The target is an OsmC family protein from Streptococcus.

Target sequence (its residues carry no prefix): MYQSQIKGDKLYHATSVGYGQAVETFGDTQEGETPMSLLVIALGSCVTMCIQGYYKRYEKKETVQTELAISYDEGHFEFVIEIADDLTEQKKEAILGYVNQFCRVKALLREDLTFTYKLVEKSKVSE

Starting antibody Fv (heavy chain H:, light chain L:, each numbered sequentially): VH: EVKLEESGGGLVQPGGSMKLSCVASGITFDDYLMSWVRQSPEKGLEWVAEIKIEPQNYATHYAASVKGRFTISRDDSKSSVYLQMNNLRPEDTGIYYCTTADQMLYILDYWGQGTSLTVSS VL: DIVLTQSPASLAVSLGQRATISCRASESVLAEKINFLNWFQQRPGQPPKLLIYAASQLESGVPARFSGSGSGTDFSLNIHPMEEDDTAMYFCQQSRRLPLTFGGGTKLEIK

Predicted complex (target, then binder):
């Protein structure tokens, strides 16, 4: 299903060709994205798209403004997610339930990882 | 409110051609995979074809029973999907539904009312 | 192609009782912890309407008396309590692999 070509020409450097612009990876975050930082990005993107899917399916909204900050350290992922919507505790639970059920990238990760999510309201007038 | 409206069905002789159209409203059409699903008493519901979106180069896929005879296409500027059907056979008779598909889960979530096609001599 | 076999082909159920419809897939529809198996209701003269997606998830606006269960190859749709409005054809459908395929349908009636 998914394919990419990865080329390496020097120590701790790789360039990919896939479905869009080439992606460079490095051995250290001071130089750019690393294999680990791309994994963090992939998970954050998947969670973001699952939130979009929740709104499409249950709220019938095709667009929702979100901003997601993600960190990973020693087997733990932490998410802080801003959503341009009115967030009751019941809705937060529904959104997270959908994320936990349908995030396919998360499903490929080790089962012993831990996750925390903080969902907060984002101002609807900012763009 | 999402609406899918099919048109172009009717009566045609075996070996003939017909073009179906479907116009969508109430969605961002460019973001949806579009499909045709047909229904007959003998074969039930049968997926016919799909067309993907611009980032996927509008890739198309067909059921084996229609491959080479049917062509799915879309015009995003008109929020429309089409099914060109050539060399029609009696077994192509049925109600043809236009449907949307979710890119992530491939759920056929919106359906039109259908247009009837009869292939009979 | 993934073949979906529904049973029974026809079912009559008294008002207020439980209706159960089975669907068996010729190969697993489970991937990345998601079962790509959906259930549709079709009333006479109408297009199919999505009831259940991902084997067990209730579509928005569908009454809670509908439920889905199963994983991998064996699935069930349950309706309890049965109401007059539930008289319809019911189809399972898989989205795991192209071509998308449907079960043969189950006609559900009030006894």
């Amino acid at each position: 299903m998914y394919q990419s070509q990865i080329k390496g020409d020097k120590l701790y450097h790789a360039t990919s060709v896939g479905y869009g612009q080439a992606v460079e990876t490095f051995g250290d975050t001071q130089e750019g994205e690393t294999p680990m930082s791309l994994l963090v990005i992939a998970l954050g993107s998947c969670v973001t798209m699952c939130i979009q899917g929740y709104y499409k399916r249950y709220e019938k909204k095709e667009t929702v403004q979100t901003e997601l900050a993600i960190s990973y350290d020693e087997g733990h992922f932490e998410f802080v997610i801003e959503i341009a919507d009115d967030l009751t505790e019941q809705k937060k639970e529904a959104i997270l339930g959908y994320v936990n059920q349908f995030c396919r990238v998360k499903a490929l990760l080790r089962e012993d990882l831990t996750f925390t999510y903080k969902l907060v309201e984002k101002s609807k007038v900012s763009e | 409110e999402v609406k899918l409206e099919e048109s172009g069905g009717g009566l045609v002789q075996p070996g003939g051609s017909m073009k179906l159209s479907c116009v969508a409203s109430g969605i961002t059409f460019d973001d949806y995979l579009m499909s045709w699903v047909r229904q007959s008493p003998e074969k039930g519901l049968e997926w016919v074809a799909e067309i993907k979106i611009e980032p996927q180069n509008y890739a198309t896929h067909y059921a084996a029973s229609v491959k080479g005879r049917f062509t799915i296409s879309r015009d995003d500027s008109k929020s429309s999907v089409y099914l060109q059907m050539n060399n029609l056979r009696p077994e192509d008779t049925g109600i043809y539904y236009c449907t949307t598909a979710d890119q992530m889960l491939y759920i056929l979530d919106y359906w039109g009312q259908g247009t009837s096609l009869t292939v009979s001599s | 192609d993934i073949v979906l076999t529904q049973s029974p082909a026809s079912l009559a159920v008294s008002l207020g009782q439980r209706a159960t419809i089975s669907c068996r897939a010729s190969e697993s529809v489970l991937a990345e912890k998601i079962n790509f198996l959906n259930w549709f209701q079709q009333r006479p003269g109408q297009p199919p309407k999505l009831l259940i997606y991902a084997a067990s998830q209730l579509e928005s606006g569908v009454p809670a008396r509908f439920s889905g269960s199963g994983s991998g190859t064996d699935f069930s749709l349950n309706i309890h309590p049965m109401e007059e409005d539930d008289t319809a054809m019911y189809f399972c459908q898989q989205s795991r692999r192209l071509p998308l395929t449907f079960g043969g349908g189950t006609k559900l009636e009030i006894k």

Nothing here is measured in a laboratory; every structure and every outcome is a computed prediction.

## Design 1: H:D109Y

Problem: I need a binder at least as good as the parent sequence, meaning the best so far. Is H:D109Y, in CDR-H3, predicted to clear that bar?

Solution: No, it is predicted to fall short. H:D109 forms salt bridges with the target's K56 and R57, and the tyrosine variant cannot be placed reliably on the target. A neutral ring probably cannot replace a carboxylate between these positive side chains. The parent sequence stays.

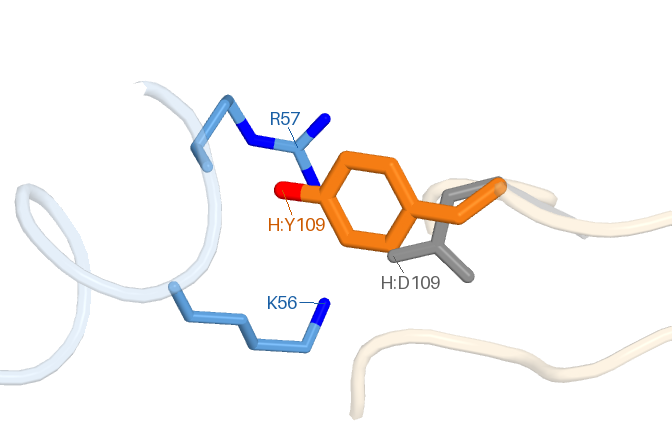
H:D109Y laid onto the parent's pose near target K56 and R57, with the old side chain gray, the new one orange and target residues blue. These views use one predicted model apiece and draw its polar contacts as dashes; some don't hold up in repeat predictions, and the text doesn't count them.

## Design 2: L:I34Y

Problem: With L:I34Y, in CDR-L1, does the modelled binder become less sticky toward the target?

Solution: Yes, it is predicted to be less sticky. L:I34 rests against the target's F102 and R104, whereas the variant has no dependable binding geometry. Tyrosine may be too bulky for a space that suits a compact hydrophobic side chain. Isoleucine is retained.

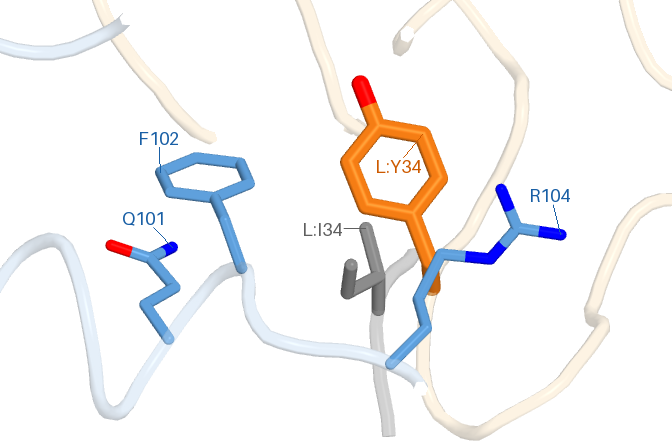
L:I34Y beside target Q101, F102 and R104.

## Design 3: L:Q57T

Problem: Might the L:Q57T variant, altered in CDR-L2, be expected to bind the target more poorly?

Solution: No; it is expected to bind better. L:Q57 hydrogen-bonds to the target's Q101 and lies against Q101 and F102. Threonine keeps a hydrogen bond to Q101 but gives up the packing, so added contact does not explain the gain. A shorter side chain may simply fit more easily against this helix. L:Q57T enters the parent sequence.

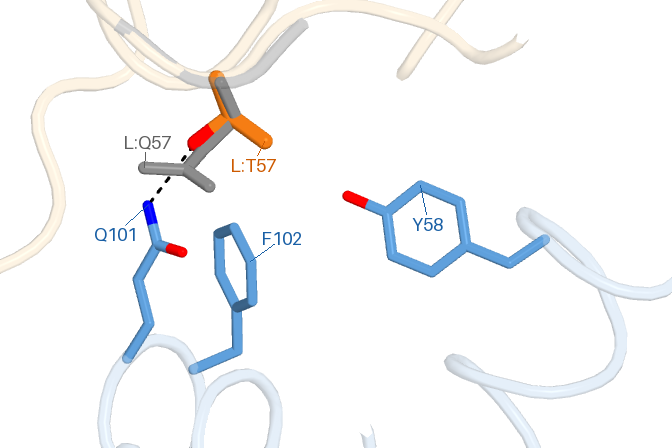
L:Q57T beside target Y58, Q101 and F102.

## Design 4: L:K33R

Problem: Relative to the parent sequence, would L:K33R, in CDR-L1, be expected to raise or lower binding?

Solution: Lower it, the prediction says. L:K33 leans on the target's A107 and forms a salt bridge with E111. Arginine preserves the charge, yet the model finds no convincing placement for this variant. Its broad guanidinium group may fit poorly where lysine's slender chain passes A107. The substitution is dropped.

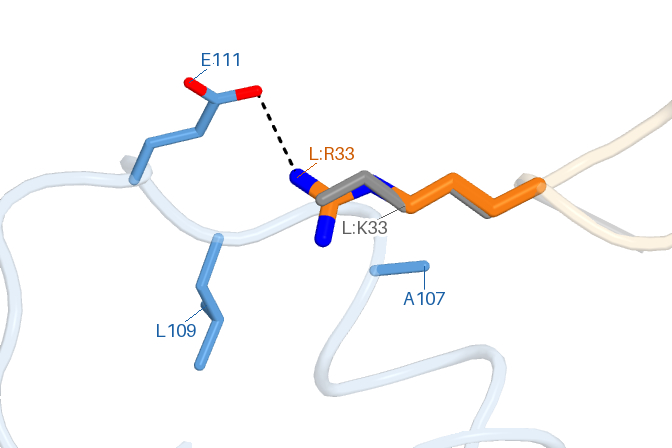
L:K33R beside target A107, L109 and E111.

## Design 5: L:I34T

Problem: Compare L:I34T, in CDR-L1, with the parent sequence: which is predicted to bind more tightly?

Solution: The parent sequence, by a wide predicted margin. Isoleucine's packing against the target's F102 and R104 gives way to an uncertain pose. Threonine is branched like isoleucine, but smaller and polar. Since the larger tyrosine also fares worse, this site seems to need both the right size and a nonpolar surface. L:I34 stays.

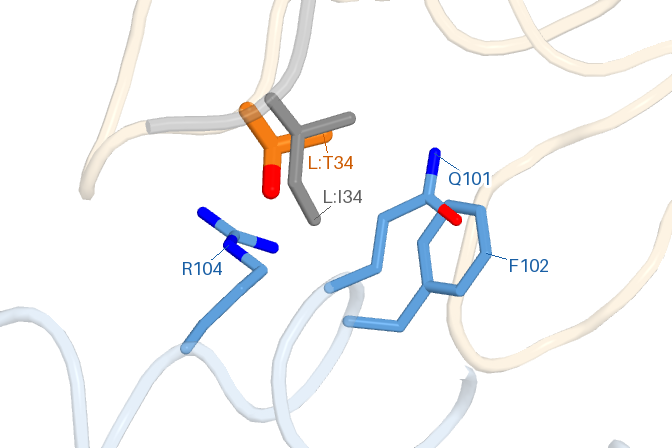
L:I34T beside target Q101, F102 and R104.

## Design 6: H:M104F

Problem: I need to equal or beat the parent sequence. Does H:M104F, in CDR-H3, manage that in the prediction?

Solution: Yes, its predicted binding is about the same. H:M104 only grazes the target's M49 and R104, while phenylalanine settles against C50. Elsewhere, L:Y53 loses its hydrogen bond to the target's Y58. The gain and loss may cancel, or neither may matter much. With no clear advantage, the parent sequence is unchanged.

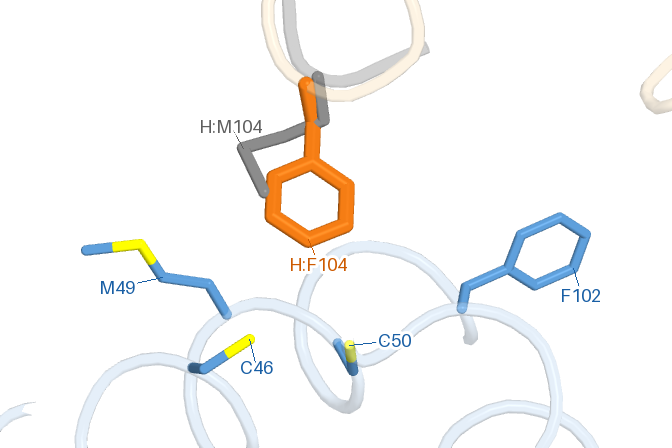
H:M104F beside target C46, M49, C50 and F102.

## Design 7: L:T57A

Problem: Does L:T57A, in CDR-L2, make the modelled binder less sticky?

Solution: No, it is predicted to be about equally sticky. Threonine's hydrogen bond to the target's Q101 disappears, and alanine just brushes Q101 and F102. That bond therefore seems to contribute little. Both small residues do well here, which suggests that the earlier gain comes from shedding glutamine's length. The parent sequence keeps threonine.

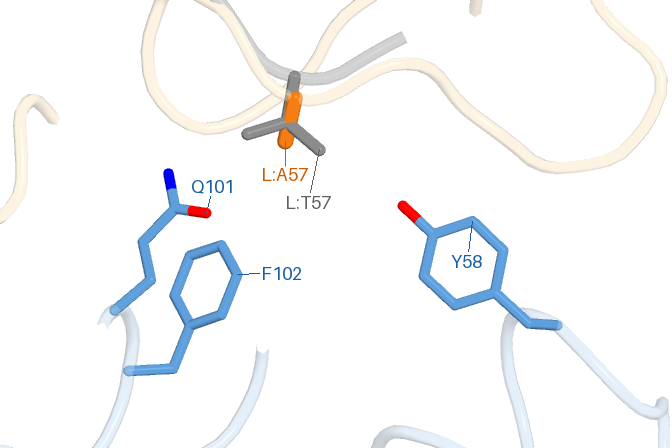
L:T57A beside target Y58, Q101 and F102.

## Design 8: H:I107K

Problem: Should we expect poorer binding from H:I107K, in CDR-H3?

Solution: Yes, much poorer binding is expected. H:I107 lies against the target's R57, and with lysine the complex no longer has a trustworthy pose. Arginine offers a hydrocarbon stem and a flat face for nonpolar packing, but it repels another positive charge. Lysine probably sacrifices the packing and adds that repulsion. It is not carried forward.

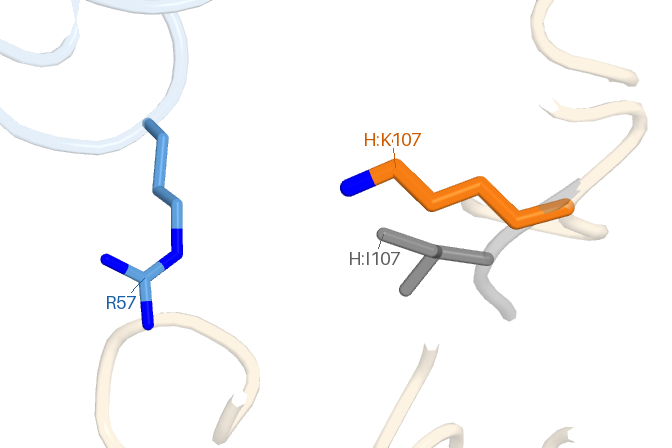
H:I107K beside target R57.

## Design 9: H:D31L

Problem: Would H:D31L, in CDR-H1, be expected to raise or lower binding relative to the parent sequence?

Solution: Raise it, according to the prediction. H:D31 makes no lasting contact with the target, whereas leucine packs against E62, in a target loop. The substitution also removes a negative charge from the neighborhood of that glutamate. Either effect could account for the gain. H:D31L joins the parent sequence.

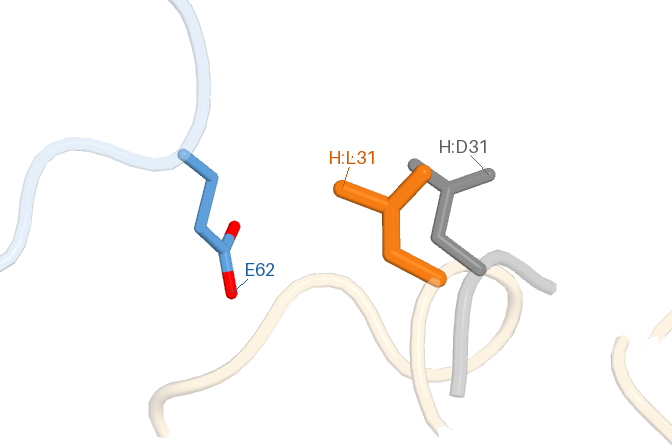
H:D31L beside target E62.

## Design 10: H:K52G+H:I53L

Problem: Which is predicted to bind more tightly, the parent sequence or the CDR-H2 variant H:K52G+H:I53L?

Solution: The variant is predicted to bind more tightly. Neither position contacts the target consistently, before or after. Elsewhere, L:E59 gains a salt bridge with the target's K60. An indirect shift in loop shape or docking angle is possible, but local contacts do not explain the result. The substitutions are tested only together, so neither can be credited alone. Both enter the parent sequence.

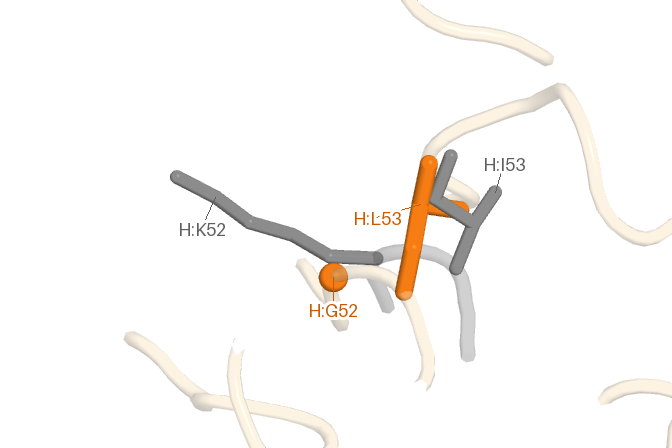
H:K52G+H:I53L, with no target residue close enough to be drawn.

## Design 11: H:Y32E

Problem: The bar is now the updated parent sequence. Is H:Y32E, in CDR-H1, predicted to reach it?

Solution: No, its predicted binding falls below it. H:Y32 packs against the target's K56 and E62 and hydrogen-bonds to E62. Glutamate forms a salt bridge with K56 but puts its negative charge close to E62.

Elsewhere, H:D102 pairs with K56 and L:Y53 regains its hydrogen bond to Y58, while H:L31 leaves E62 and the bridge from L:E59 to K60 breaks. Repulsion and lost packing probably outweigh the new bonds. Tyrosine, which suits both charged neighbors, stays.

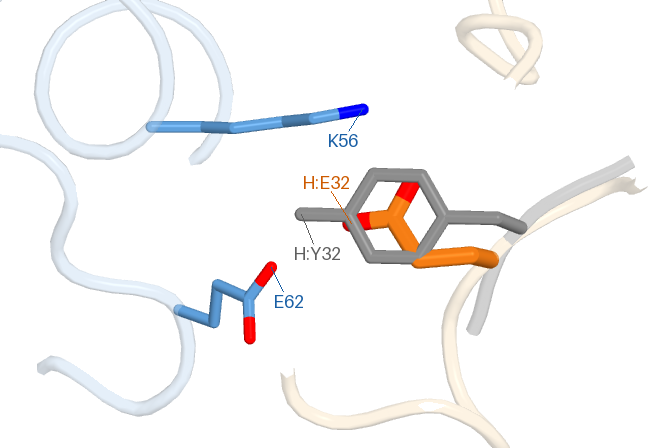
H:Y32E beside target K56 and E62.

## Design 12: H:D109Y

Problem: On the current parent sequence, does the CDR-H3 substitution H:D109Y leave the modelled binder less sticky?

Solution: Yes, it is again predicted to be less sticky. This time the model yields a pose, with tyrosine lying against the target's R57 in place of aspartate's salt bridges to K56 and R57. L:T57 gains packing on F102, and L:E59 loses its bridge to K60. The same outcome in both backgrounds suggests that charge pairing matters more here than ring packing. H:D109 is retained.

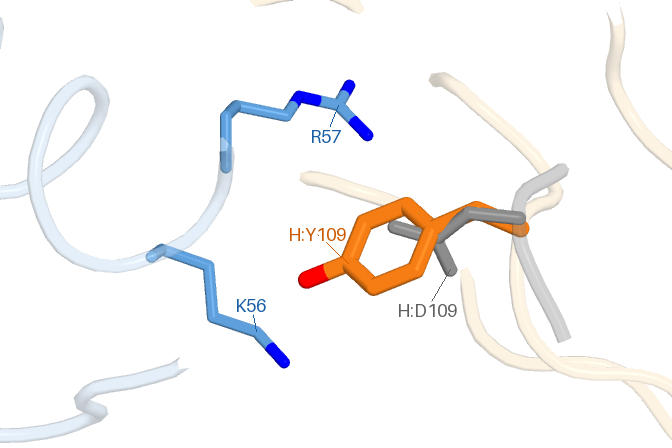
H:D109Y beside target K56 and R57.

## Design 13: L:Y53G

Problem: Might L:Y53G, in the framework just before CDR-L2, be expected to bind more poorly?

Solution: Yes, weaker binding is expected. The L:Y53 ring packs against the target's R57 and F102, and glycine keeps no stable contact. H:I107 also loses its hold on R57. New salt bridges from H:D102 to K56 and R57 evidently do not compensate. The ring probably fills space between these target residues and supports neighboring packing, so even a framework residue can matter. The parent sequence stands.

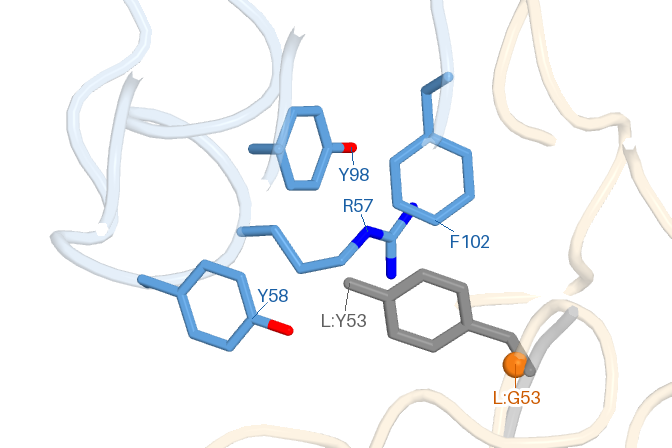
L:Y53G beside target R57, Y58, Y98 and F102.

## Design 14: H:T28L

Problem: Relative to the parent sequence, would H:T28L, in CDR-H1, be expected to raise or lower binding?

Solution: Neither; predicted binding is about unchanged. H:T28 hydrogen-bonds to the target's E62 through both backbone and side chain. Leucine keeps the backbone bond and substitutes packing for the other, while H:L31 loses its own packing on E62. The backbone bond may be what matters most, leaving some freedom in the side chain. Threonine stays.

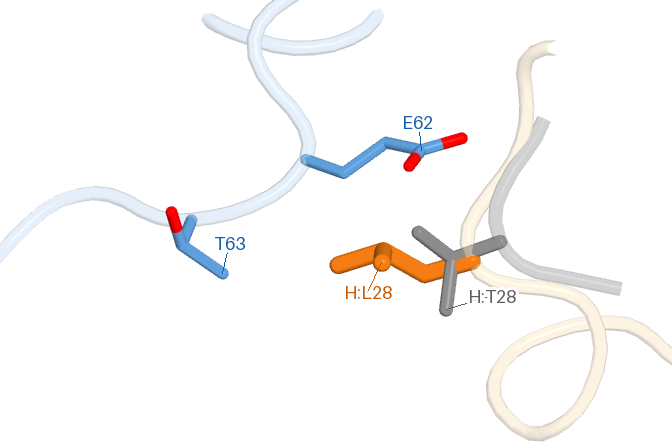
H:T28L beside target E62 and T63.

## What the target wants

The best design overall comes from Design 10 and carries H:D31L+H:K52G+H:I53L+L:Q57T. It is predicted to bind far better than the starting antibody, although confidence in its modelled interface is only moderate.

Final sequence: VH: EVKLEESGGGLVQPGGSMKLSCVASGITFDLYLMSWVRQSPEKGLEWVAEIGLEPQNYATHYAASVKGRFTISRDDSKSSVYLQMNNLRPEDTGIYYCTTADQMLYILDYWGQGTSLTVSS VL: DIVLTQSPASLAVSLGQRATISCRASESVLAEKINFLNWFQQRPGQPPKLLIYAASTLESGVPARFSGSGSGTDFSLNIHPMEEDDTAMYFCQQSRRLPLTFGGGTKLEIK

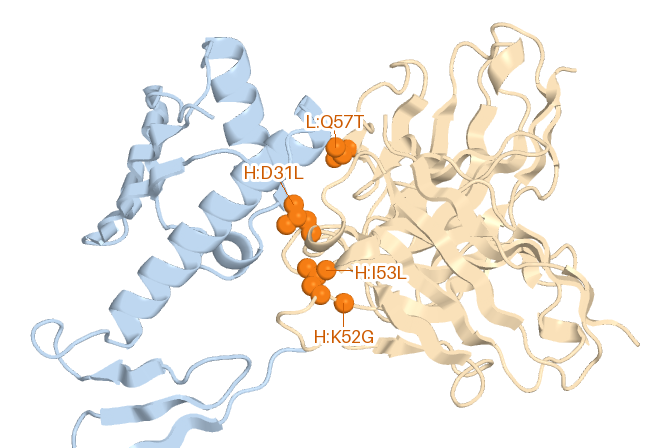
The whole final complex, with the target pale blue, the binder pale orange and side chains that differ from the start as orange spheres.

At the target's helical K56 and R57, the predictions favor acidic partners alongside nonpolar packing. H:D109 supplies the charge, helped by L:E59, which reaches R57 and K60. H:I107 and L:Y53 supply the packing against R57.

Around the target's F102, they favor well-fitted hydrophobic and aromatic side chains. L:I34 and L:Y53 both look important, while H:L105, L:A54 and, at nearby R104, L:F36 make contacts that are untested. A small residue, threonine or alanine, suits L:57 beside Q101. Farther along, L:E32 pairs with R104, also untested, and lysine is preferred to arginine at L:33, opposite E111.

Near the target's E62, the predictions favor neutral side chains: tyrosine at H:32, leucine at H:31, and threonine or leucine at H:28 with its backbone hydrogen bond intact. H:104 accepts methionine or phenylalanine, and H:G52 with H:L53 is favored as a pair, without direct contact.

The predictions argue against acidic residues beside E62, a positive charge against R57, trading the H:109 carboxylate for a ring, removing the L:53 ring, and replacing L:I34 with something bulkier or more polar.